# Designing an antibody Fv against a YugN-like protein

The target is a YugN-like family protein from Bacillales, and the sequence used here may be a single domain of it.

Target sequence: MKFEQFGIENKEMKFGLLETIMAHHRFVREGQWDYERAMYDMKYEKQSTGEVFYLRIPVYAIQGEIEDRQAVVRMLTPLLGKHYYPHGVEYDEEFPPEIVKDCERRLTALLETLEK

Starting Fv: VH: QVQLQQSDAELVKPGASVKISCKASGYTFPGRLVHWAKQKPEQGLEWIGYINTKNGFTKYNEKFKGKATLTADKSSSTAYMQLNSLTSEDSAVYFCKRGTFDHWGQGTTLTVSS VL: DIQMTQSPASLSVSVGETVTITCRASENVDPLLAWYQQKQGKSPQLLVYAADDLADGVPSRFSGSGSGTQYSLKINSLQSEDFGSYYCQHSVEGPWTFGGGTRLEIK

Backbone model:
Amino acid sequence: MKFEQFGIENKEMKFGLLETIMAHHRFVREGQWDYERAMYDMKYEKQSTGEVFYLRIPVYAIQGEIEDRQAVVRMLTPLLGKHYYPHGVEYDEEFPPEIVKDCERRLTALLETLEK
Amino acid sequence: QVQLQQSDAELVKPGASVKISCKASGYTFPGRLVHWAKQKPEQGLEWIGYINTKNGFTKYNEKFKGKATLTADKSSSTAYMQLNSLTSEDSAVYFCKRGTFDHWGQGTTLTVSS
Amino acid sequence: DIQMTQSPASLSVSVGETVTITCRASENVDPLLAWYQQKQGKSPQLLVYAADDLADGVPSRFSGSGSGTQYSLKINSLQSEDFGSYYCQHSVEGPWTFGGGTRLEIK
């Protein structure tokens, strides 16, 4: 599912600042990136079912390269997906309402920091 | 160039209401937060609240709940702050501000006088 | 609520001097602290964000520093256009409180 309602898409900032803000909001940037792209993830794991979900925020370098704190990045639309081993993450599904609500709460808090 | 143009100064009586406007230009208005702040000469700056101009969500400083109401009109690219039940304590300069990269309106002076 | 304690409240200095203004938060705000300049009759303008990053167009004589609960704004070789009021603000969580301000005056 996509979270288009928050207005996070197309926000631009220095990569160093974004790294700090995303870490503060407990997003993790995994090693799946290149010089032009990065992904910030929040993992949800349902203990009762073993189901795994990711709230994902993709970013793209528009000036400079990822890892350079002075690079300028653009944020893309946040996504919620369900992890299916070994197929990856699927976004076109119904998600547990409690996870959707928590994603909305976290994205609201993130936006507040991005646009203080 | 980004601009936030606020409505003119207001002189009002206690107990009245006022609606201050903040017209945005030079950027895509829906999708930004618009913050509001109050400034009295001796008391500095106070954050009032924000509105998310994309979805209409509002958040208020507890001190201003019931005093301030924030709205936005996407079609006119304008944010509004209504202040209710005015008293002399509401006399101040009020600013609107866009988040990210710090664009402020010019301020609107409110004088509440009997 | 996070309280912001700013000092000094006012400072009288000459052009060319170096000035340091401090801001103390009641809780850890690292690094989500900003500094604003406000000239009389004008709106505030951002000088520093994220504790030590200069906003675009801000002269290099301005610098921010600090971590945790203690932050400073330094102005080297003060110019006549630098007189006015200075405010810190955190951006951790609402309410986003400001420091009480520092008025910088010509000696």

The site joins two helical stretches, Leu17 to His24 and Thr108 to Glu115, with the terminal Lys116, a loop from Glu4 to Gly7, and strand residues Lys11, Glu12 and Lys14. Binder residues carry H: or L: for the heavy or light chain, and target residues have no prefix. Numbering is sequential along each chain and follows no antibody scheme.

Every structure and binding effect here is computed, and none has been measured. Each candidate is built on the working design, the best so far, and compared with it.

## The heavy chain across the terminal helix and nearby loop

H:R32F+H:N55E ranks far below the starting design. H:Arg32 lies against Glu115 and forms a salt bridge with it, though close to the like-charged Lys11. H:Asn55 rests on Gln5 and hydrogen-bonds to its backbone. The candidate has no reliable pose, and the two mutations' effects cannot be separated.

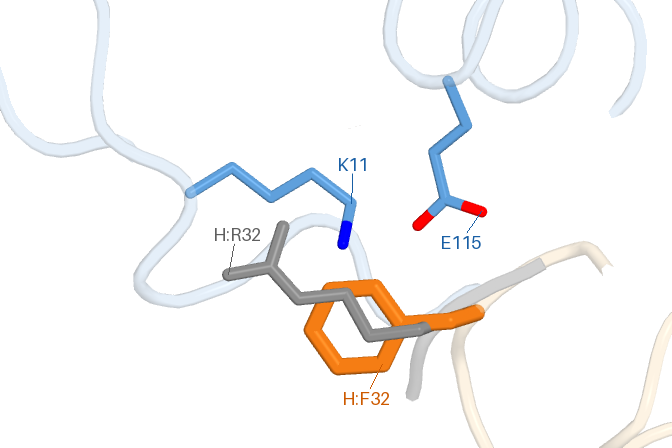
H:R32F near Lys11 and Glu115, with the old side chain gray, the new one orange and target residues blue. Throughout, dashed lines are the polar contacts of just the one model drawn; the text goes by what most predictions agree on, which may be fewer bonds.

With H:L33Y, predicted binding is reduced. In CDR-H1, H:Leu33 packs against Leu111 and Glu115, and its backbone hydrogen-bonds to Glu115. Tyrosine may be too bulky here, but its placement is uncertain.

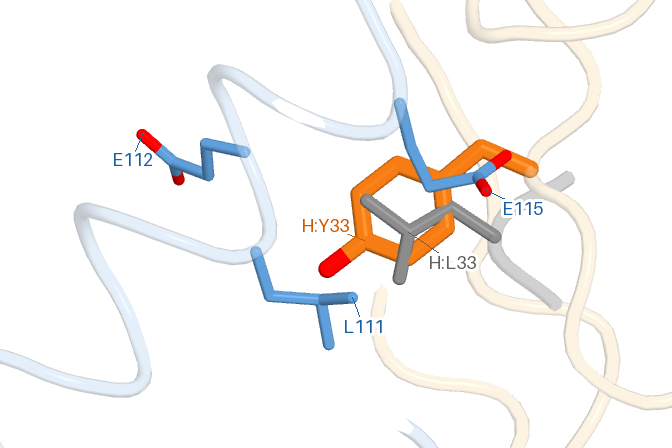
H:L33Y beside Leu111, Glu112 and Glu115.

H:K59Y underperforms badly in silico. H:Lys59, in CDR-H2, forms a salt bridge with Glu112 that a neutral tyrosine cannot make. The lost charge pair is a likely cause, though no dependable pose confirms it.

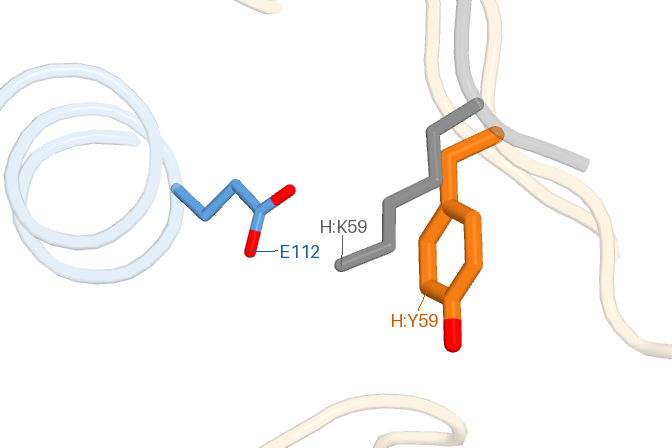
H:K59Y next to Glu112.

Predicted affinity falls with H:K54N. This CDR-H2 lysine lies along Gln5 and hydrogen-bonds to the Glu4 backbone. Asparagine is shorter and may not reach, although the new geometry is unresolved.

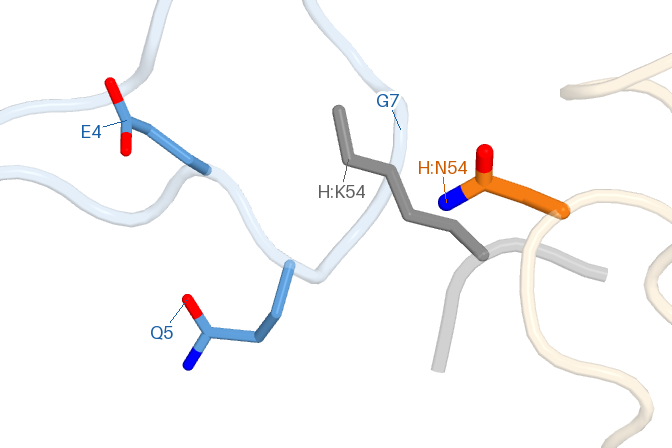
H:K54N with Glu4, Gln5 and Gly7.

H:G31L is predicted to bind much more weakly. H:Gly31, in CDR-H1, hydrogen-bonds to Lys11 through its backbone. The candidate cannot be placed with confidence, but a side chain could crowd the target or restrict the loop's shape.

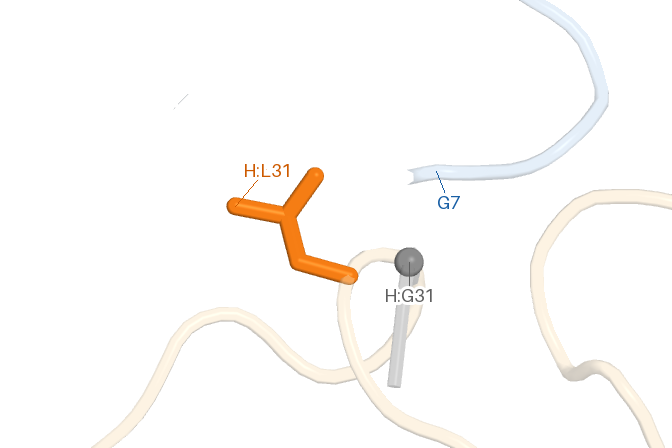
H:G31L near Gly7.

H:G31D also ranks far lower, again without a trustworthy pose. Aspartate might be expected to suit nearby Lys11, yet acidic and hydrophobic replacements fare alike, suggesting that glycine itself matters.

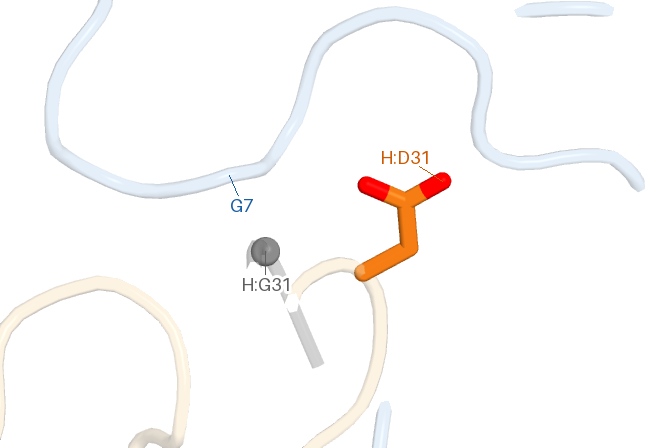
H:G31D near Gly7.

## Around Lys11, Glu115 and Lys116

H:H35Y sharply reduces predicted binding. H:His35 hydrogen-bonds to the Glu115 backbone and sits against Lys116. The longer tyrosine probably cannot put its donor in the same spot, though the model gives no firm placement.

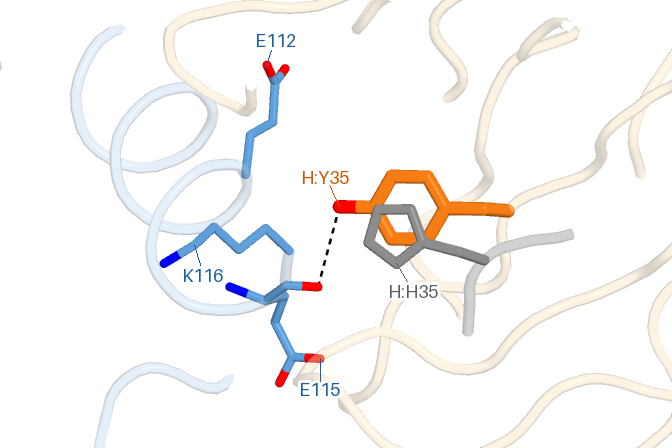
H:H35Y among Glu112, Glu115 and Lys116.

For H:G99P, predicted affinity drops steeply. H:Gly99, in CDR-H3, only grazes Glu115 and Lys116, so its contacts do not explain the result, and the new pose is uncertain. Proline's rigid ring may distort the loop.

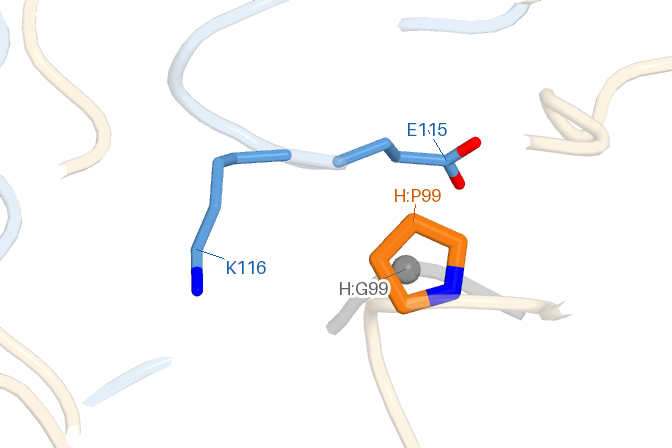
H:G99P near Glu115 and Lys116.

H:R32D ranks lower. Aspartate gains a salt bridge with Lys11 but gives up arginine's bridge and packing with Glu115, which it now faces with a like charge. The H:Gly31 bond to Lys11 also disappears. Between oppositely charged neighbours, reversing the charge seems just to move the repulsion.

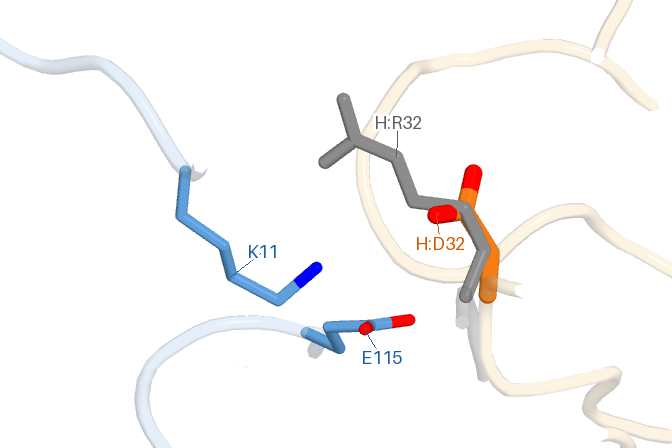
H:R32D between Lys11 and Glu115.

H:G31M+L:Y49F falls far behind in silico. It replaces the glycine bonded to Lys11 and removes the hydroxyl from L:Tyr49, which rests on Leu17. No credible pose emerges. The loss fits the earlier H:Gly31 results, but neither mutation is isolated.

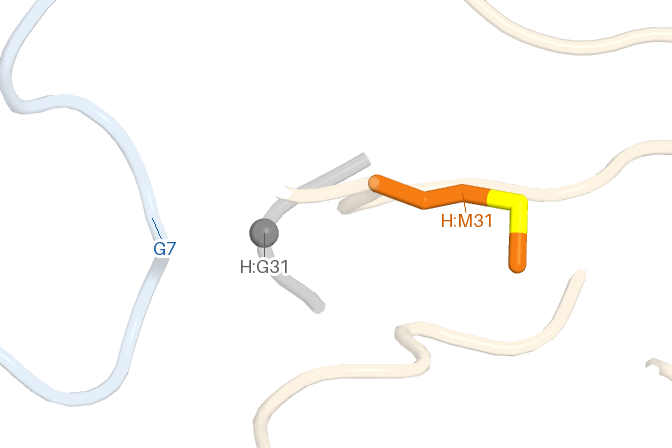
H:G31M near Gly7, with the variant overlaid on the earlier design's pose.

H:R32Y leaves predicted binding essentially unchanged. Tyrosine packs against both Lys11 and Glu115, shedding arginine's salt bridge and its repulsion together, while H:Asn55 stops packing against Gln5. An aromatic ring is tolerated here, so the bridge appears dispensable. The starting sequence remains the working design.

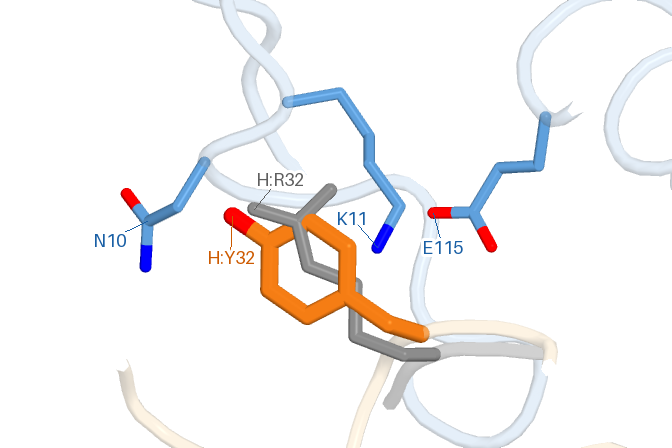
H:R32Y with Asn10, Lys11 and Glu115.

H:R32H+H:T100N ranks far higher and becomes the working design. Histidine hydrogen-bonds to Glu115 and packs against it, without arginine's like-charge encounter with Lys11. In CDR-H3, asparagine brushes Lys116 as well as Leu114 and Glu115, which threonine already grazed. H:Asn55 loses its packing against Gln5. Holding Glu115 with a largely neutral donor may help, but the gain belongs to the pair.

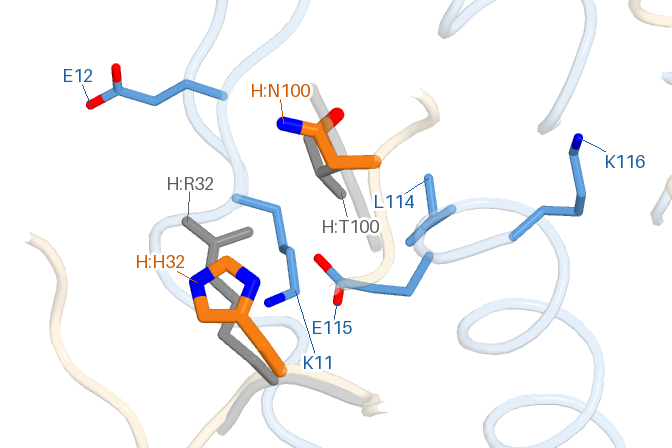
H:R32H+H:T100N with Lys11, Glu12, Leu114, Glu115 and Lys116.

## CDR-L3 at the target's terminus

Predicted affinity rises with L:S91G, which is carried forward. Serine packs against Lys116, whereas glycine only lightly touches it and Thr113. The contacts offer no clear reason for the gain, though extra room or flexibility may let the terminus settle better.

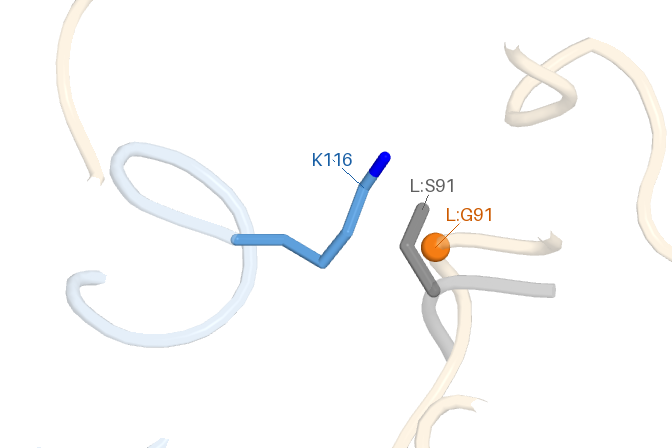
L:S91G beside Lys116.

## The heavy-chain loops from Phe6 to Glu115

H:G31R underperforms the working design in silico. The backbone bond to Lys11 survives. H:Asn100 and H:Phe101 gain backbone bonds to Lys116, and H:Phe101 also packs against it. However, H:Leu33 leaves Leu111, and H:Asn52 and H:Asn55 lose their bonds to the Phe6 and Gln5 backbones. A side chain here seems to loosen the hold on the target's loop.

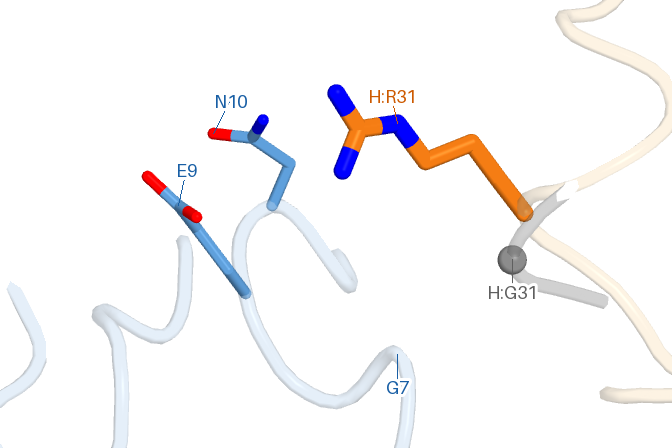
H:G31R near Gly7, Glu9 and Asn10.

H:L33G is predicted to bind far more weakly. Glycine scarcely reaches Glu115, Leu111 is released, and the binder shifts. H:His32 trades Glu115 for packing against Glu12, and H:Gly31 loses its bond to Lys11. H:Tyr50 and H:Asn52 pick up Glu115, apparently without compensating. Together with the tyrosine result, this suggests leucine is about the size needed to seat the helix.

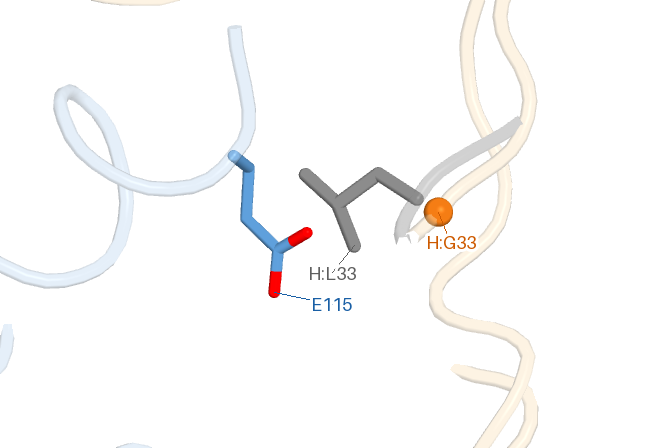
H:L33G at Glu115, with the old binder overlaid on the new pose.

H:N52D lowers predicted affinity. The CDR-H2 asparagine hydrogen-bonds to the Phe6 backbone, while aspartate merely skims Leu111. The H:Asn55 bond to Gln5 goes too, as does the packing of H:Leu33 against Leu111 and H:Lys59 against Glu112. The amide's donor group, which aspartate lacks, is probably what this spot needs.

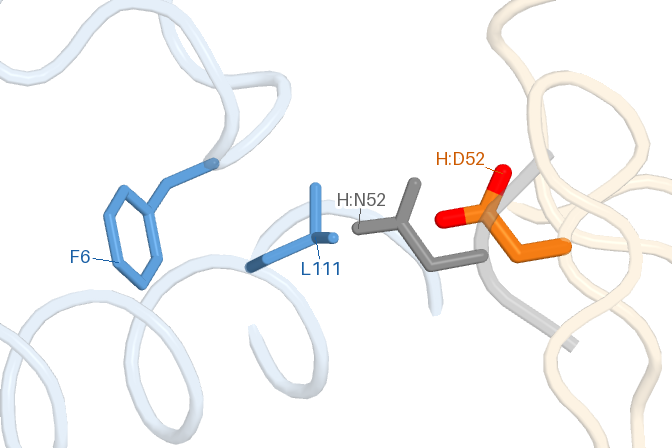
H:N52D near Phe6 and Leu111.

H:N100V ranks lower. In the working design, asparagine packs against Glu115. Valine does too, and adds a backbone-to-backbone hydrogen bond with it, so the contacts do not account for the decline. A polar side chain may better suit these charged surroundings.

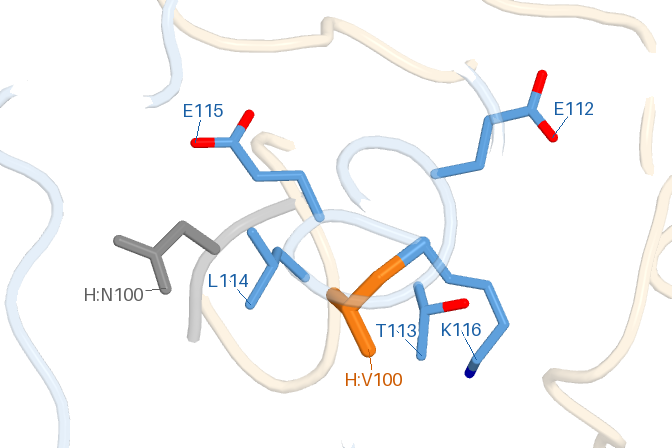
H:N100V by Glu112 through Lys116, with the old binder overlaid on the new pose.

## The light chain across both helices

L:W96F improves predicted binding and joins the working design. Like tryptophan, phenylalanine packs against Glu112 and Lys116 from CDR-L3. Elsewhere, L:Leu32 moves from Thr113 to Ile21, L:Ala50 replaces L:Tyr49 against Leu17, and L:Asp53 gains a salt bridge with Lys14, while H:Leu33 loses Leu111. The smaller ring may let the light chain sit more comfortably on the target.

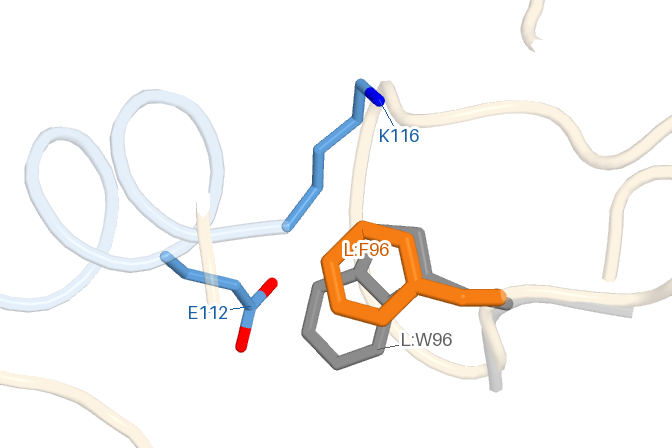
L:W96F against Glu112 and Lys116.

## The complete interface

The best design carries H:R32H+H:T100N+L:S91G+L:W96F. It ranks far above the start, and its interface is predicted with confidence.

Final Fv: VH: QVQLQQSDAELVKPGASVKISCKASGYTFPGHLVHWAKQKPEQGLEWIGYINTKNGFTKYNEKFKGKATLTADKSSSTAYMQLNSLTSEDSAVYFCKRGNFDHWGQGTTLTVSS VL: DIQMTQSPASLSVSVGETVTITCRASENVDPLLAWYQQKQGKSPQLLVYAADDLADGVPSRFSGSGSGTQYSLKINSLQSEDFGSYYCQHGVEGPFTFGGGTRLEIK

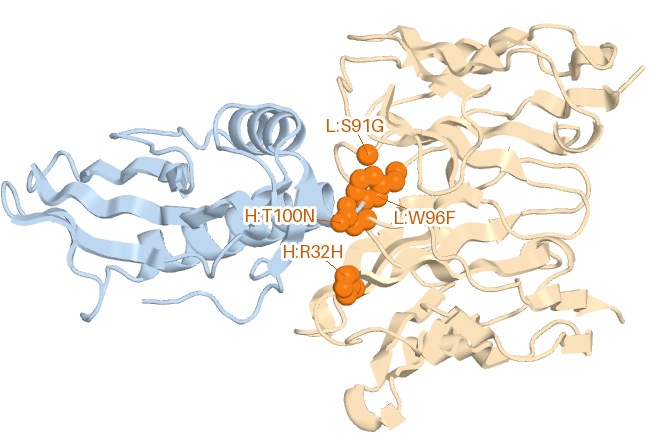
The whole final complex, with the target pale blue, the binder pale orange and side chains that differ from the start as orange spheres.

The predictions favor a binder centred on Glu112, Glu115 and Lys116. Glu112 takes a positive charge from H:Lys59, a hydrogen bond from H:Tyr50 and aromatic packing from L:Phe96. Glu115 suits a medium-sized aliphatic residue at H:Leu33 and compact donors at H:His32 and H:His35. Histidine at H:32 is supported only together with the polar H:Asn100. Beside Lys116, whose backbone bonds to H:Lys97, smaller residues are preferred: glycine at L:91 and phenylalanine at L:96.

At the edges, the modelled interface holds the backbone of Glu4 to Phe6 through the donors H:Lys54, H:Asn55 and H:Asn52. The light chain offers nonpolar side chains to Leu17, Thr20 and Ile21, and an aspartate to Lys14.

The predictions favor keeping glycine at H:31 and avoiding proline at H:99, aspartate at H:32 or H:52, valine at H:100, and tyrosine at H:33, H:35 or H:59. They also argue against shortening H:Lys54 or removing the side chain of H:Leu33.